The target was the chloroplast translation initiation factor IF-1 from Lamiales.

Target sequence: MTEQKWIHEGLITESLPNGMFRVQLDNGDVVLGYISGKIRRSFIRILPGDKVKIEGSRYDSTRGRIIYRLPKKDSKDSKKDSKDSKKDSKD

Starting nanobody, numbered sequentially along its chain: QVKLEESGGGLVQAGGSLRLSCAASGSTSGLINMGWFRQAPGKEREFVADIRSGTGNTYYADSVKGRFTIYRDNYKNTVYLQMNSLKPEDTAVYYCNAVDVRTAEDYWGQGTQVTVSS

Structure prediction before any mutation:
Amino acid sequence: MTEQKWIHEGLITESLPNGMFRVQLDNGDVVLGYISGKIRRSFIRILPGDKVKIEGSRYDSTRGRIIYRLPKKDSKDSKKDSKDSKKDSKD
Amino acid sequence: QVKLEESGGGLVQAGGSLRLSCAASGSTSGLINMGWFRQAPGKEREFVADIRSGTGNTYYADSVKGRFTIYRDNYKNTVYLQMNSLKPEDTAVYYCNAVDVRTAEDYWGQGTQVTVSS
Repeated sequence: MTEQKWIHEGLITESLPNGMFRVQLDNGDVVLGYISGKIRRSFIRILPGDKVKIEGSRYDSTRGRIIYRLPKKDSKDSKKDSKDSKKDSKD
Repeated sequence: QVKLEESGGGLVQAGGSLRLSCAASGSTSGLINMGWFRQAPGKEREFVADIRSGTGNTYYADSVKGRFTIYRDNYKNTVYLQMNSLKPEDTAVYYCNAVDVRTAEDYWGQGTQVTVSS
């Protein structure tokens, strides 16, 4: 059954008790997130404001496993000199 | 602190329809969904459908798509499951379910029996 899981990007909006997180998915839904063992073993901390990849079972669509913390572009890129929109590469 | 109360179950002939209702009371502001699972004798409980609180997005098990519709009464914390084209295989106890984001807890109703005769 290939549709037994879903994968979304999400924004961590709140840390919750017992290592859980409130995650707002890119489709607008809110789910409960928990960190994968891989993230735990890598000493990666998940904090409000982080973007993550999260996967879950279609059977339990309200919970998902945080599998990856996405690189958070420093807001400097988005605030840096918006008048020169080509500047992020070379100039 | 959330109570879920189901109603609307009963006996119906194959091809018929029923509408289930689930009313939520108590501290409902943290619920991220409301929906339905079902359990037939000797089988594991299975997901049927749910509706998400903020978005109103709906999700269905493959076995019920096109026959069942979930919808909600926005101000009464009540969710409905319209079940059409019922089959004997739909016979089960139907449980209302909701998840509270703050406690990470599932809440379950007491269950309502749906029996579809051939």

All structures and effects on binding described here were computed predictions, not measurements.

## Round 1: positions 52 and 99

Mutating the binder from R to F at position 52 and V to A at position 99 gave a much lower predicted affinity than the starting design, which served as the baseline. In CDR2, R52 had formed a salt bridge with target D29 and hydrogen bonds with the side chain and backbone of target S61. In CDR3, V99 had rested against target T62. The double mutant could not be placed reliably, and either change might have been responsible.

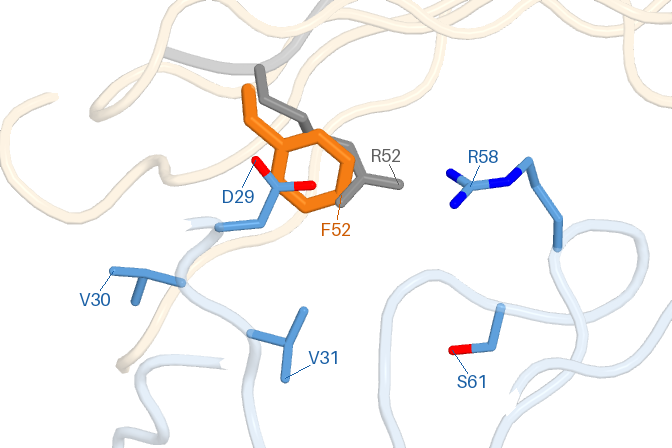
R to F at position 52 near target D29, V30 and S61, with the old side chain gray, the new one orange and target residues blue. Dashes in these pictures mark polar contacts in a single prediction; a bond that most other predictions lack is treated as absent in the text.

## Round 2: position 52

With R to L at position 52 alone, predicted affinity fell far below the baseline, and no dependable binding pose emerged. Leucine has neither a charge nor a side-chain hydrogen-bond donor, so it probably could not serve the polar site formed by target D29 and S61.

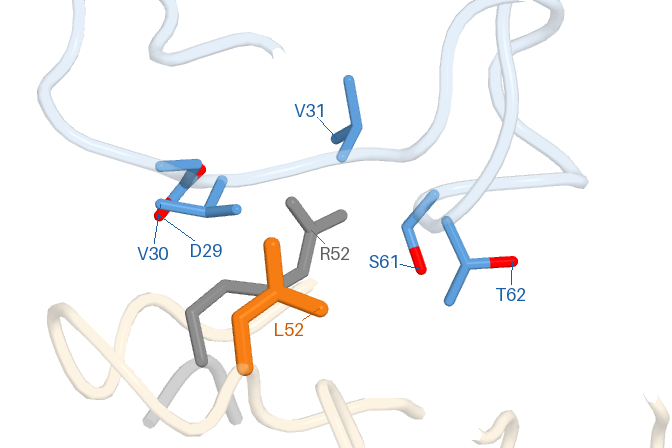
R to L at position 52, beside target D29, S61 and T62.

## Round 3: positions 102 and 106

R to F at position 102, combined with D to Y at position 106, lowered predicted affinity. Both CDR3 residues at 102, old and new, only grazed the target around P17. Binder Y106 gave up the salt bridge to target R63, instead lying against target D60 and R63 and hydrogen-bonding to D60 and T62. Binder A104 also lost its backbone hydrogen bond to R63, and binder I32 lost contact with T62. The new interactions apparently did not repay these losses, although the two mutations could not be judged separately.

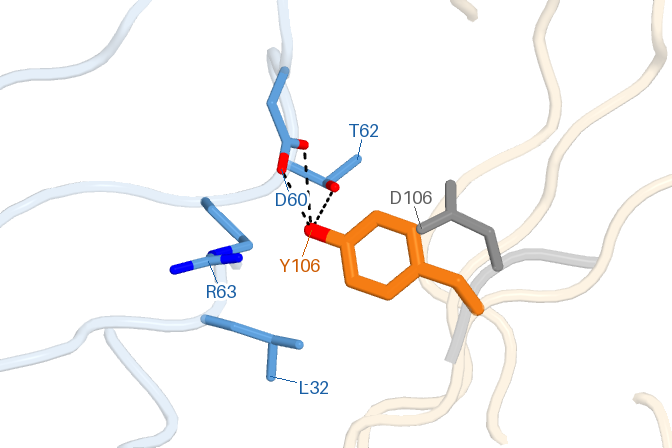
D to Y at position 106, with target D60, T62 and R63.

## Round 4: position 32

Predicted affinity dropped when I was changed to L at position 32 in CDR1. The isoleucine had touched target V30 and T62, whereas the leucine kept V30 but exchanged T62 for target L32. Since both side chains are hydrophobic and of equal size, the result suggested that the branching of isoleucine fitted this spot better.

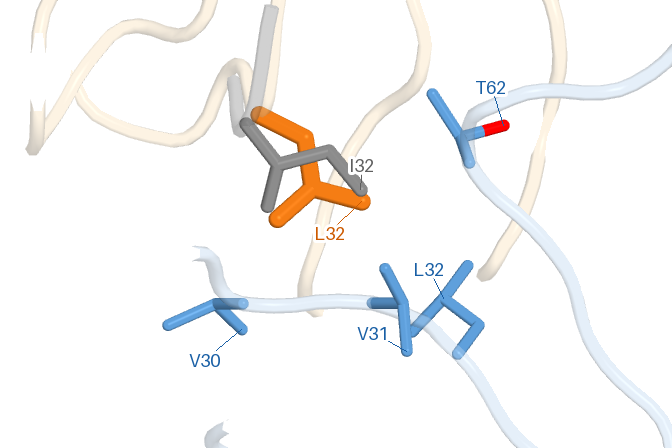
I to L at binder position 32, near target V30, L32 and T62.

## Round 5: position 52

R to W at position 52 made predicted affinity much lower, leaving the binding mode uncertain. Tryptophan can donate a hydrogen bond, but its rigid, neutral ring was presumably a poor substitute for a flexible, charged side chain that reached both target D29 and S61.

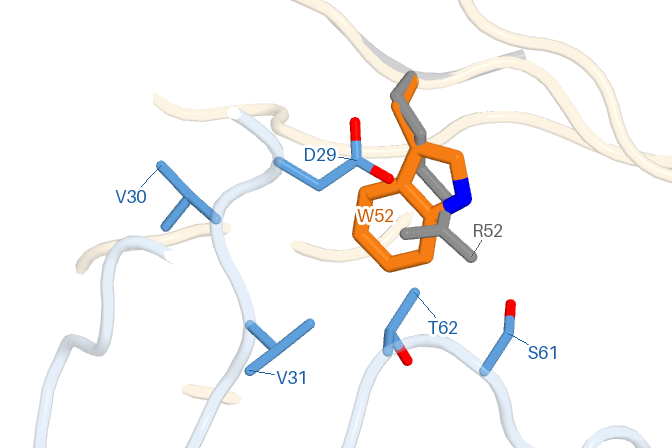
R to W at position 52, overlaid on the baseline pose near target D29 and S61.

## Round 6: position 104

The mutation A to Y at position 104 in CDR3 yielded lower predicted affinity. The tyrosine retained the backbone hydrogen bond to target R63, added packing against target L16, P17 and L32, and hydrogen-bonded to target N18. These contacts did not explain the decline, but they showed that touching more of the target did not guarantee a better prediction.

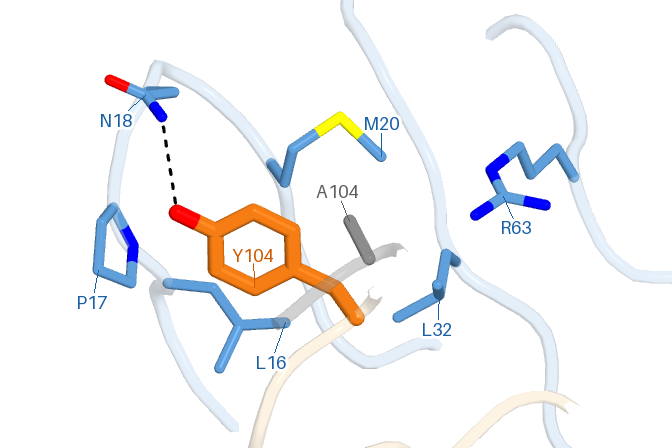
A to Y at position 104, among target L16, P17, N18, L32 and R63.

## Round 7: position 52

After R to G at position 52, predicted affinity was again far lower, with no trustworthy pose. Glycine removed the side chain that had engaged target D29 and S61. Crowding alone was therefore an unlikely explanation for the earlier results here, and the loss of arginine's own chemistry a more plausible one.

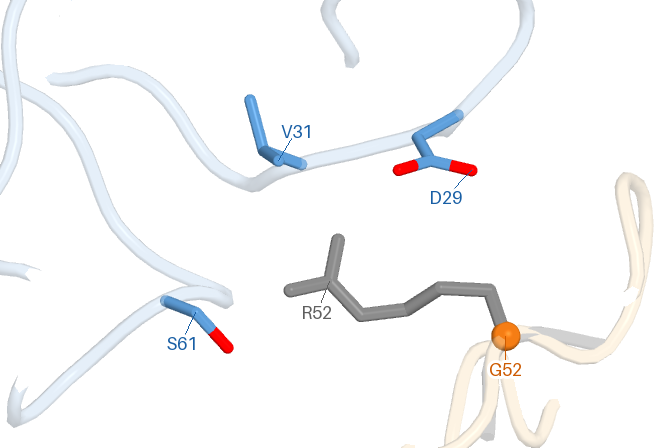
R to G at position 52, superimposed on the baseline pose by target D29 and S61.

## Round 8: position 50

Changing D to F at position 50 in CDR2 sharply lowered predicted affinity. The aspartate had hydrogen-bonded to target S61, and the mutant had no well-defined placement. A bulky ring with no polar atoms was probably ill suited to facing that serine's hydroxyl.

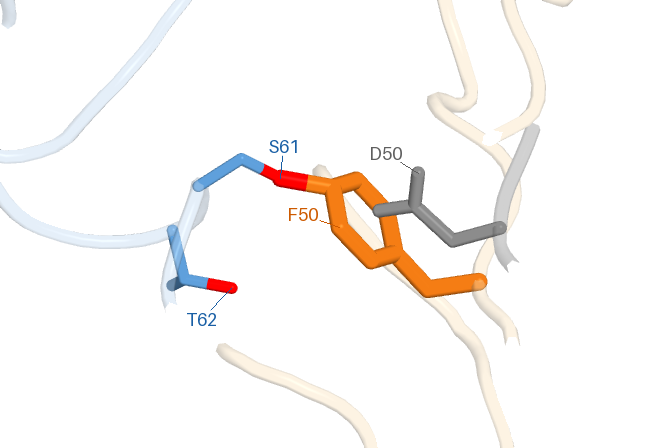
D to F at position 50, next to target S61 and T62.

## Round 9: position 32

I to Q at position 32 brought a large fall in predicted affinity, and the complex could not be modelled with confidence. Glutamine put a polar amide where isoleucine had packed against target V30 and T62. Taken with the milder cost of leucine, this suggested that the site needed hydrophobic character first and the right shape second.

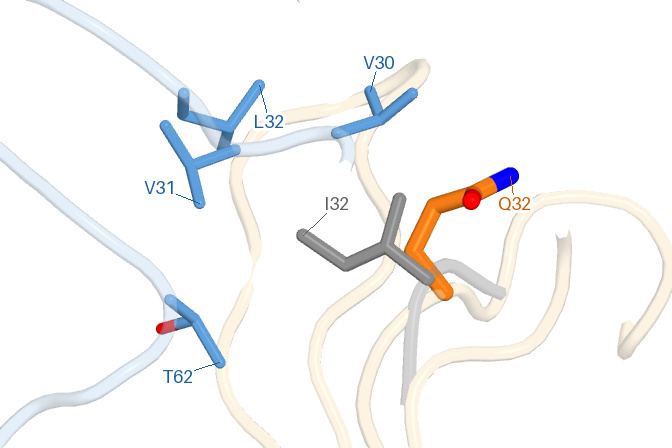
I to Q at binder position 32, near target V30, L32 and T62.

## Round 10: position 106

For D to L at position 106, predicted affinity was lower than the baseline. The salt bridge to target R63 disappeared, and leucine found no lasting partner. As in round 3, binder A104 also lost its backbone hydrogen bond to R63, so the aspartate may have helped hold that arginine in place for both interactions.

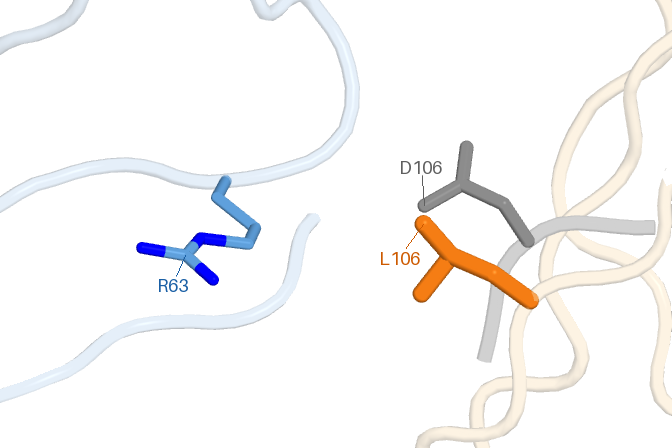
D to L at position 106, opposite target R63.

## Round 11: positions 52 and 100

Pairing R to T at position 52 with D to Q at position 100 gave a much lower predicted affinity and no reliable pose. Threonine is polar, but short and uncharged, and was unlikely to replace arginine at target D29 and S61. Binder D100, in CDR3, had only brushed target L32. The result matched the other substitutions at 52, though the second mutation could also have contributed.

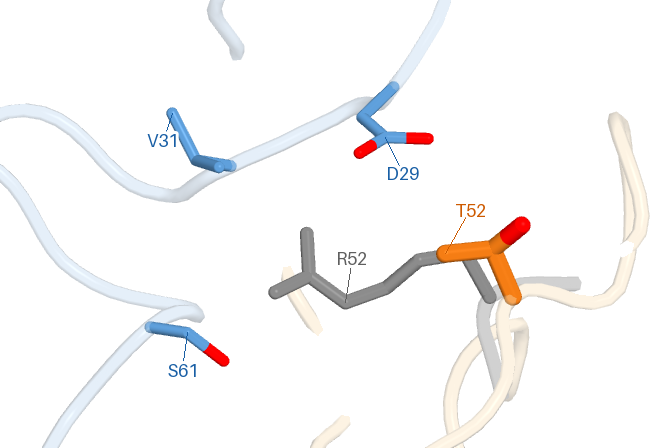
R to T at position 52, laid onto the baseline pose near target D29 and S61.

## Round 12: position 99

Predicted affinity fell steeply with V to D at position 99. The valine had packed against target T62, and the mutant settled into no convincing arrangement. Although target R63 lay nearby, burying a carboxylate in place of a small hydrophobic group probably cost more than any attraction could return.

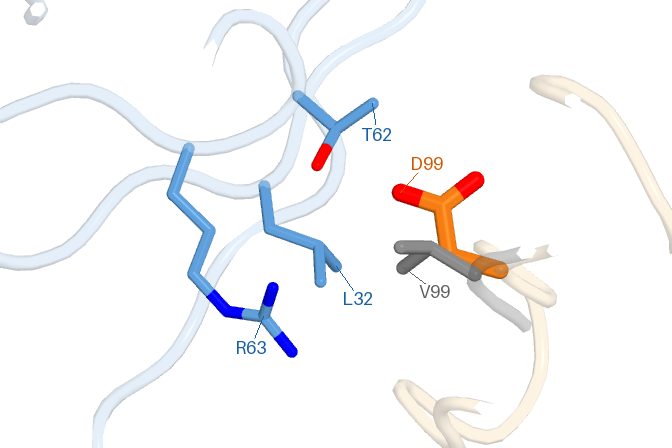
V to D at position 99, overlaid on the baseline pose with target L32, T62 and R63.

## Round 13: position 101

V to I at position 101 raised predicted affinity, and this design became the baseline. The CDR3 valine had lain against target R22 and L32. Isoleucine kept both contacts and reached target L16, while binder A104 gained packing against target L32. One extra carbon seemed to fill out this largely hydrophobic patch on the target's strands without sacrificing the branched shape.

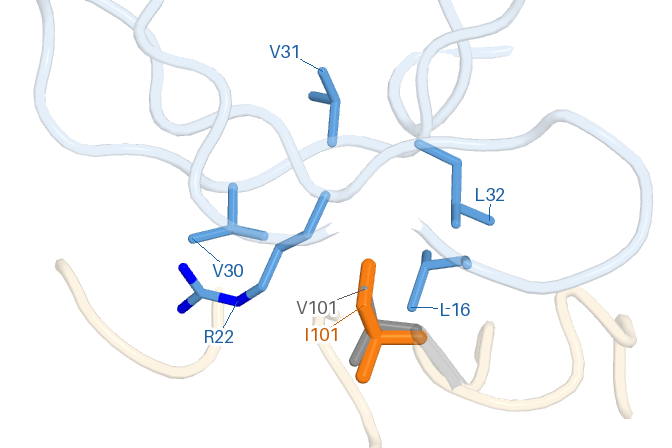
V to I at position 101, against target L16, R22 and L32.

## Round 14: positions 59 and 105

Together, Y to N at position 59 and E to Q at position 105 gave higher predicted affinity, and both were carried into the baseline. Binder Y59, in CDR2, had hydrogen-bonded to target N27 and D29 and packed against D29, while the asparagine merely skimmed target S61. Position 105, in CDR3, made only glancing contact with target R63 before and after.

Neighboring binder residues adjusted: N57 now packed against target D29, and R52 traded its salt bridge for a hydrogen bond to the backbone of target V30. Removing the ring may have let CDR2 settle differently, but neither mutation could be credited alone.

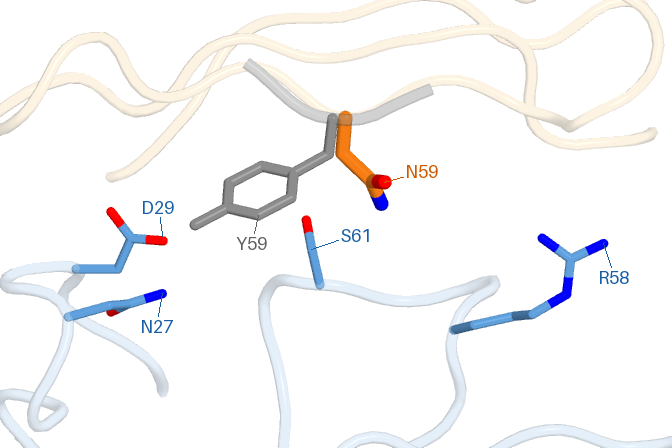
Y to N at binder position 59, with target N27, D29, R58 and S61.

## Round 15: position 59

With N to S at position 59, predicted affinity was higher still, making this the new baseline. The serine had no persistent contact with the target, losing even the asparagine's slight touch on S61. Binder R52 regained its salt bridge to target D29 while giving up its hydrogen bonds to target V30 and S61. The benefit thus appeared indirect, with a smaller residue perhaps leaving its neighbors more room around D29.

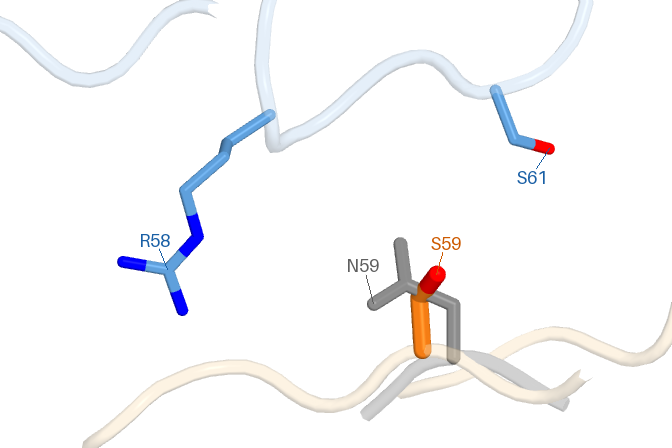
N to S at binder position 59, near target R58 and S61.

## Round 16: positions 33 and 101

N to F at position 33 and I to W at position 101 together left predicted affinity far below the baseline, without a credible pose. Binder N33, in CDR1, had sat against target T62, and binder I101 against target L16, R22 and L32. Either aromatic ring might have overfilled its site.

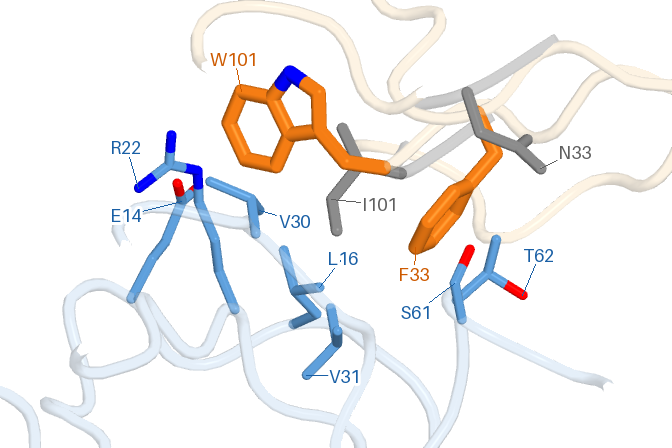
I to W at position 101 and N to F at position 33, placed on the baseline pose near target L16, R22, S61 and T62.

## Round 17: position 33

On its own, N to I at position 33 lowered predicted affinity greatly, and no pose could be trusted. The asparagine's contact with target T62 had been simple packing, yet a hydrophobic residue did not replace it. Its shape or polarity probably mattered, which could also have applied to phenylalanine in the previous round.

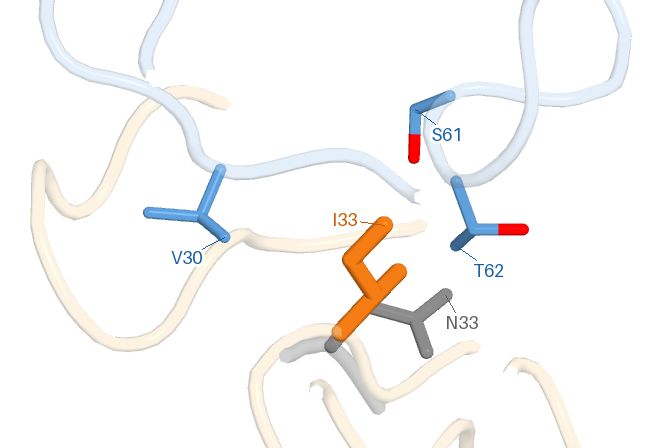
N to I at position 33, superimposed on the baseline pose by target V30, S61 and T62.

## Round 18: positions 101 and 104

A much lower predicted affinity followed I to A at position 101 with A to E at position 104. The placement of the mutant was uncertain. The first mutation shortened the side chain that had covered target L16, R22 and L32, and the second put a charge where alanine had touched target L32. Both plausibly harmed the same hydrophobic patch, in unknown proportions.

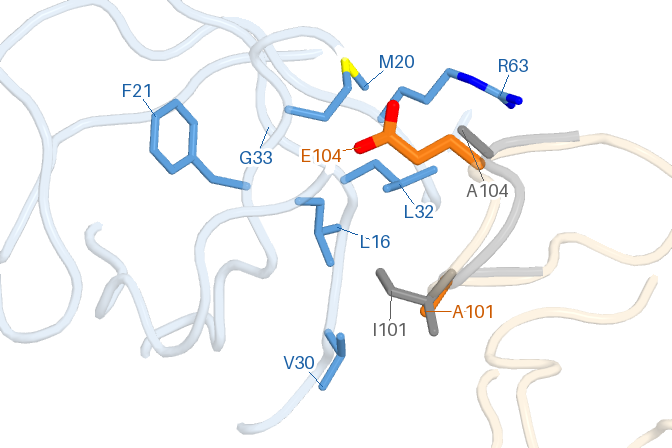
I to A at position 101 and A to E at position 104, laid onto the baseline pose near target L16, L32 and R63.

## Round 19: position 100

D to N at position 100 made predicted affinity far lower and left the pose unresolved. The aspartate had made only marginal contact with target L32, so the interface offered no explanation. Its charge may have supported the shape of CDR3, a possibility also consistent with round 11.

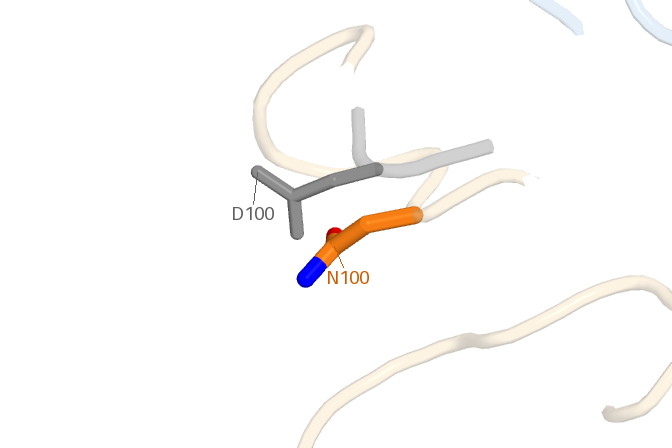
D to N at position 100, with no target residue close enough to be drawn.

## The final design and the target's preferences

The best design was the baseline from round 15, carrying Y to S at position 59, V to I at position 101 and E to Q at position 105. Its interface was modelled with confidence, and its predicted affinity was much higher than that of the starting nanobody.

Final sequence: QVKLEESGGGLVQAGGSLRLSCAASGSTSGLINMGWFRQAPGKEREFVADIRSGTGNTSYADSVKGRFTIYRDNYKNTVYLQMNSLKPEDTAVYYCNAVDIRTAQDYWGQGTQVTVSS

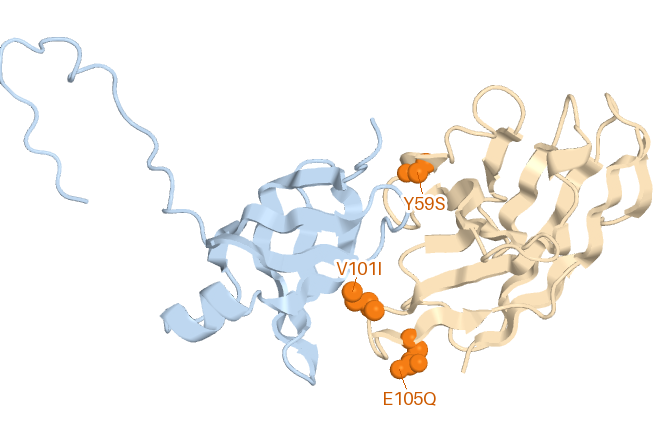
The final complex, with the target pale blue, the binder pale orange and side chains that differ from the start shown as orange spheres.

Around target D29 and S61, the predictions favored polar partners: arginine at binder position 52 and aspartate at 50, with binder T55 and N57 also hydrogen-bonding to D29. The arginine's individual bonds could shift, but every design that replaced it had much lower predicted affinity. Nearby, a small serine was preferred at binder position 59, despite making no steady contact.

Across target L16, R22, V30, L32 and T62, the predictions favored compact side chains: isoleucine at binder positions 32 and 101, valine at 99, alanine at 104 and asparagine at 33. Target R63 was best met by aspartate at 106 and the backbone of 104. Binder D62 paired with target R58, and binder F47 packed against target Y59, though neither was varied.

The predictions argued against adding aromatic bulk at binder positions 33, 50, 52 or 104, putting polar or charged groups at 32 or 99, and removing the acids at 100 or 106. They favored preserving the existing charged contacts and refining the fit around them with modest changes in hydrophobic reach.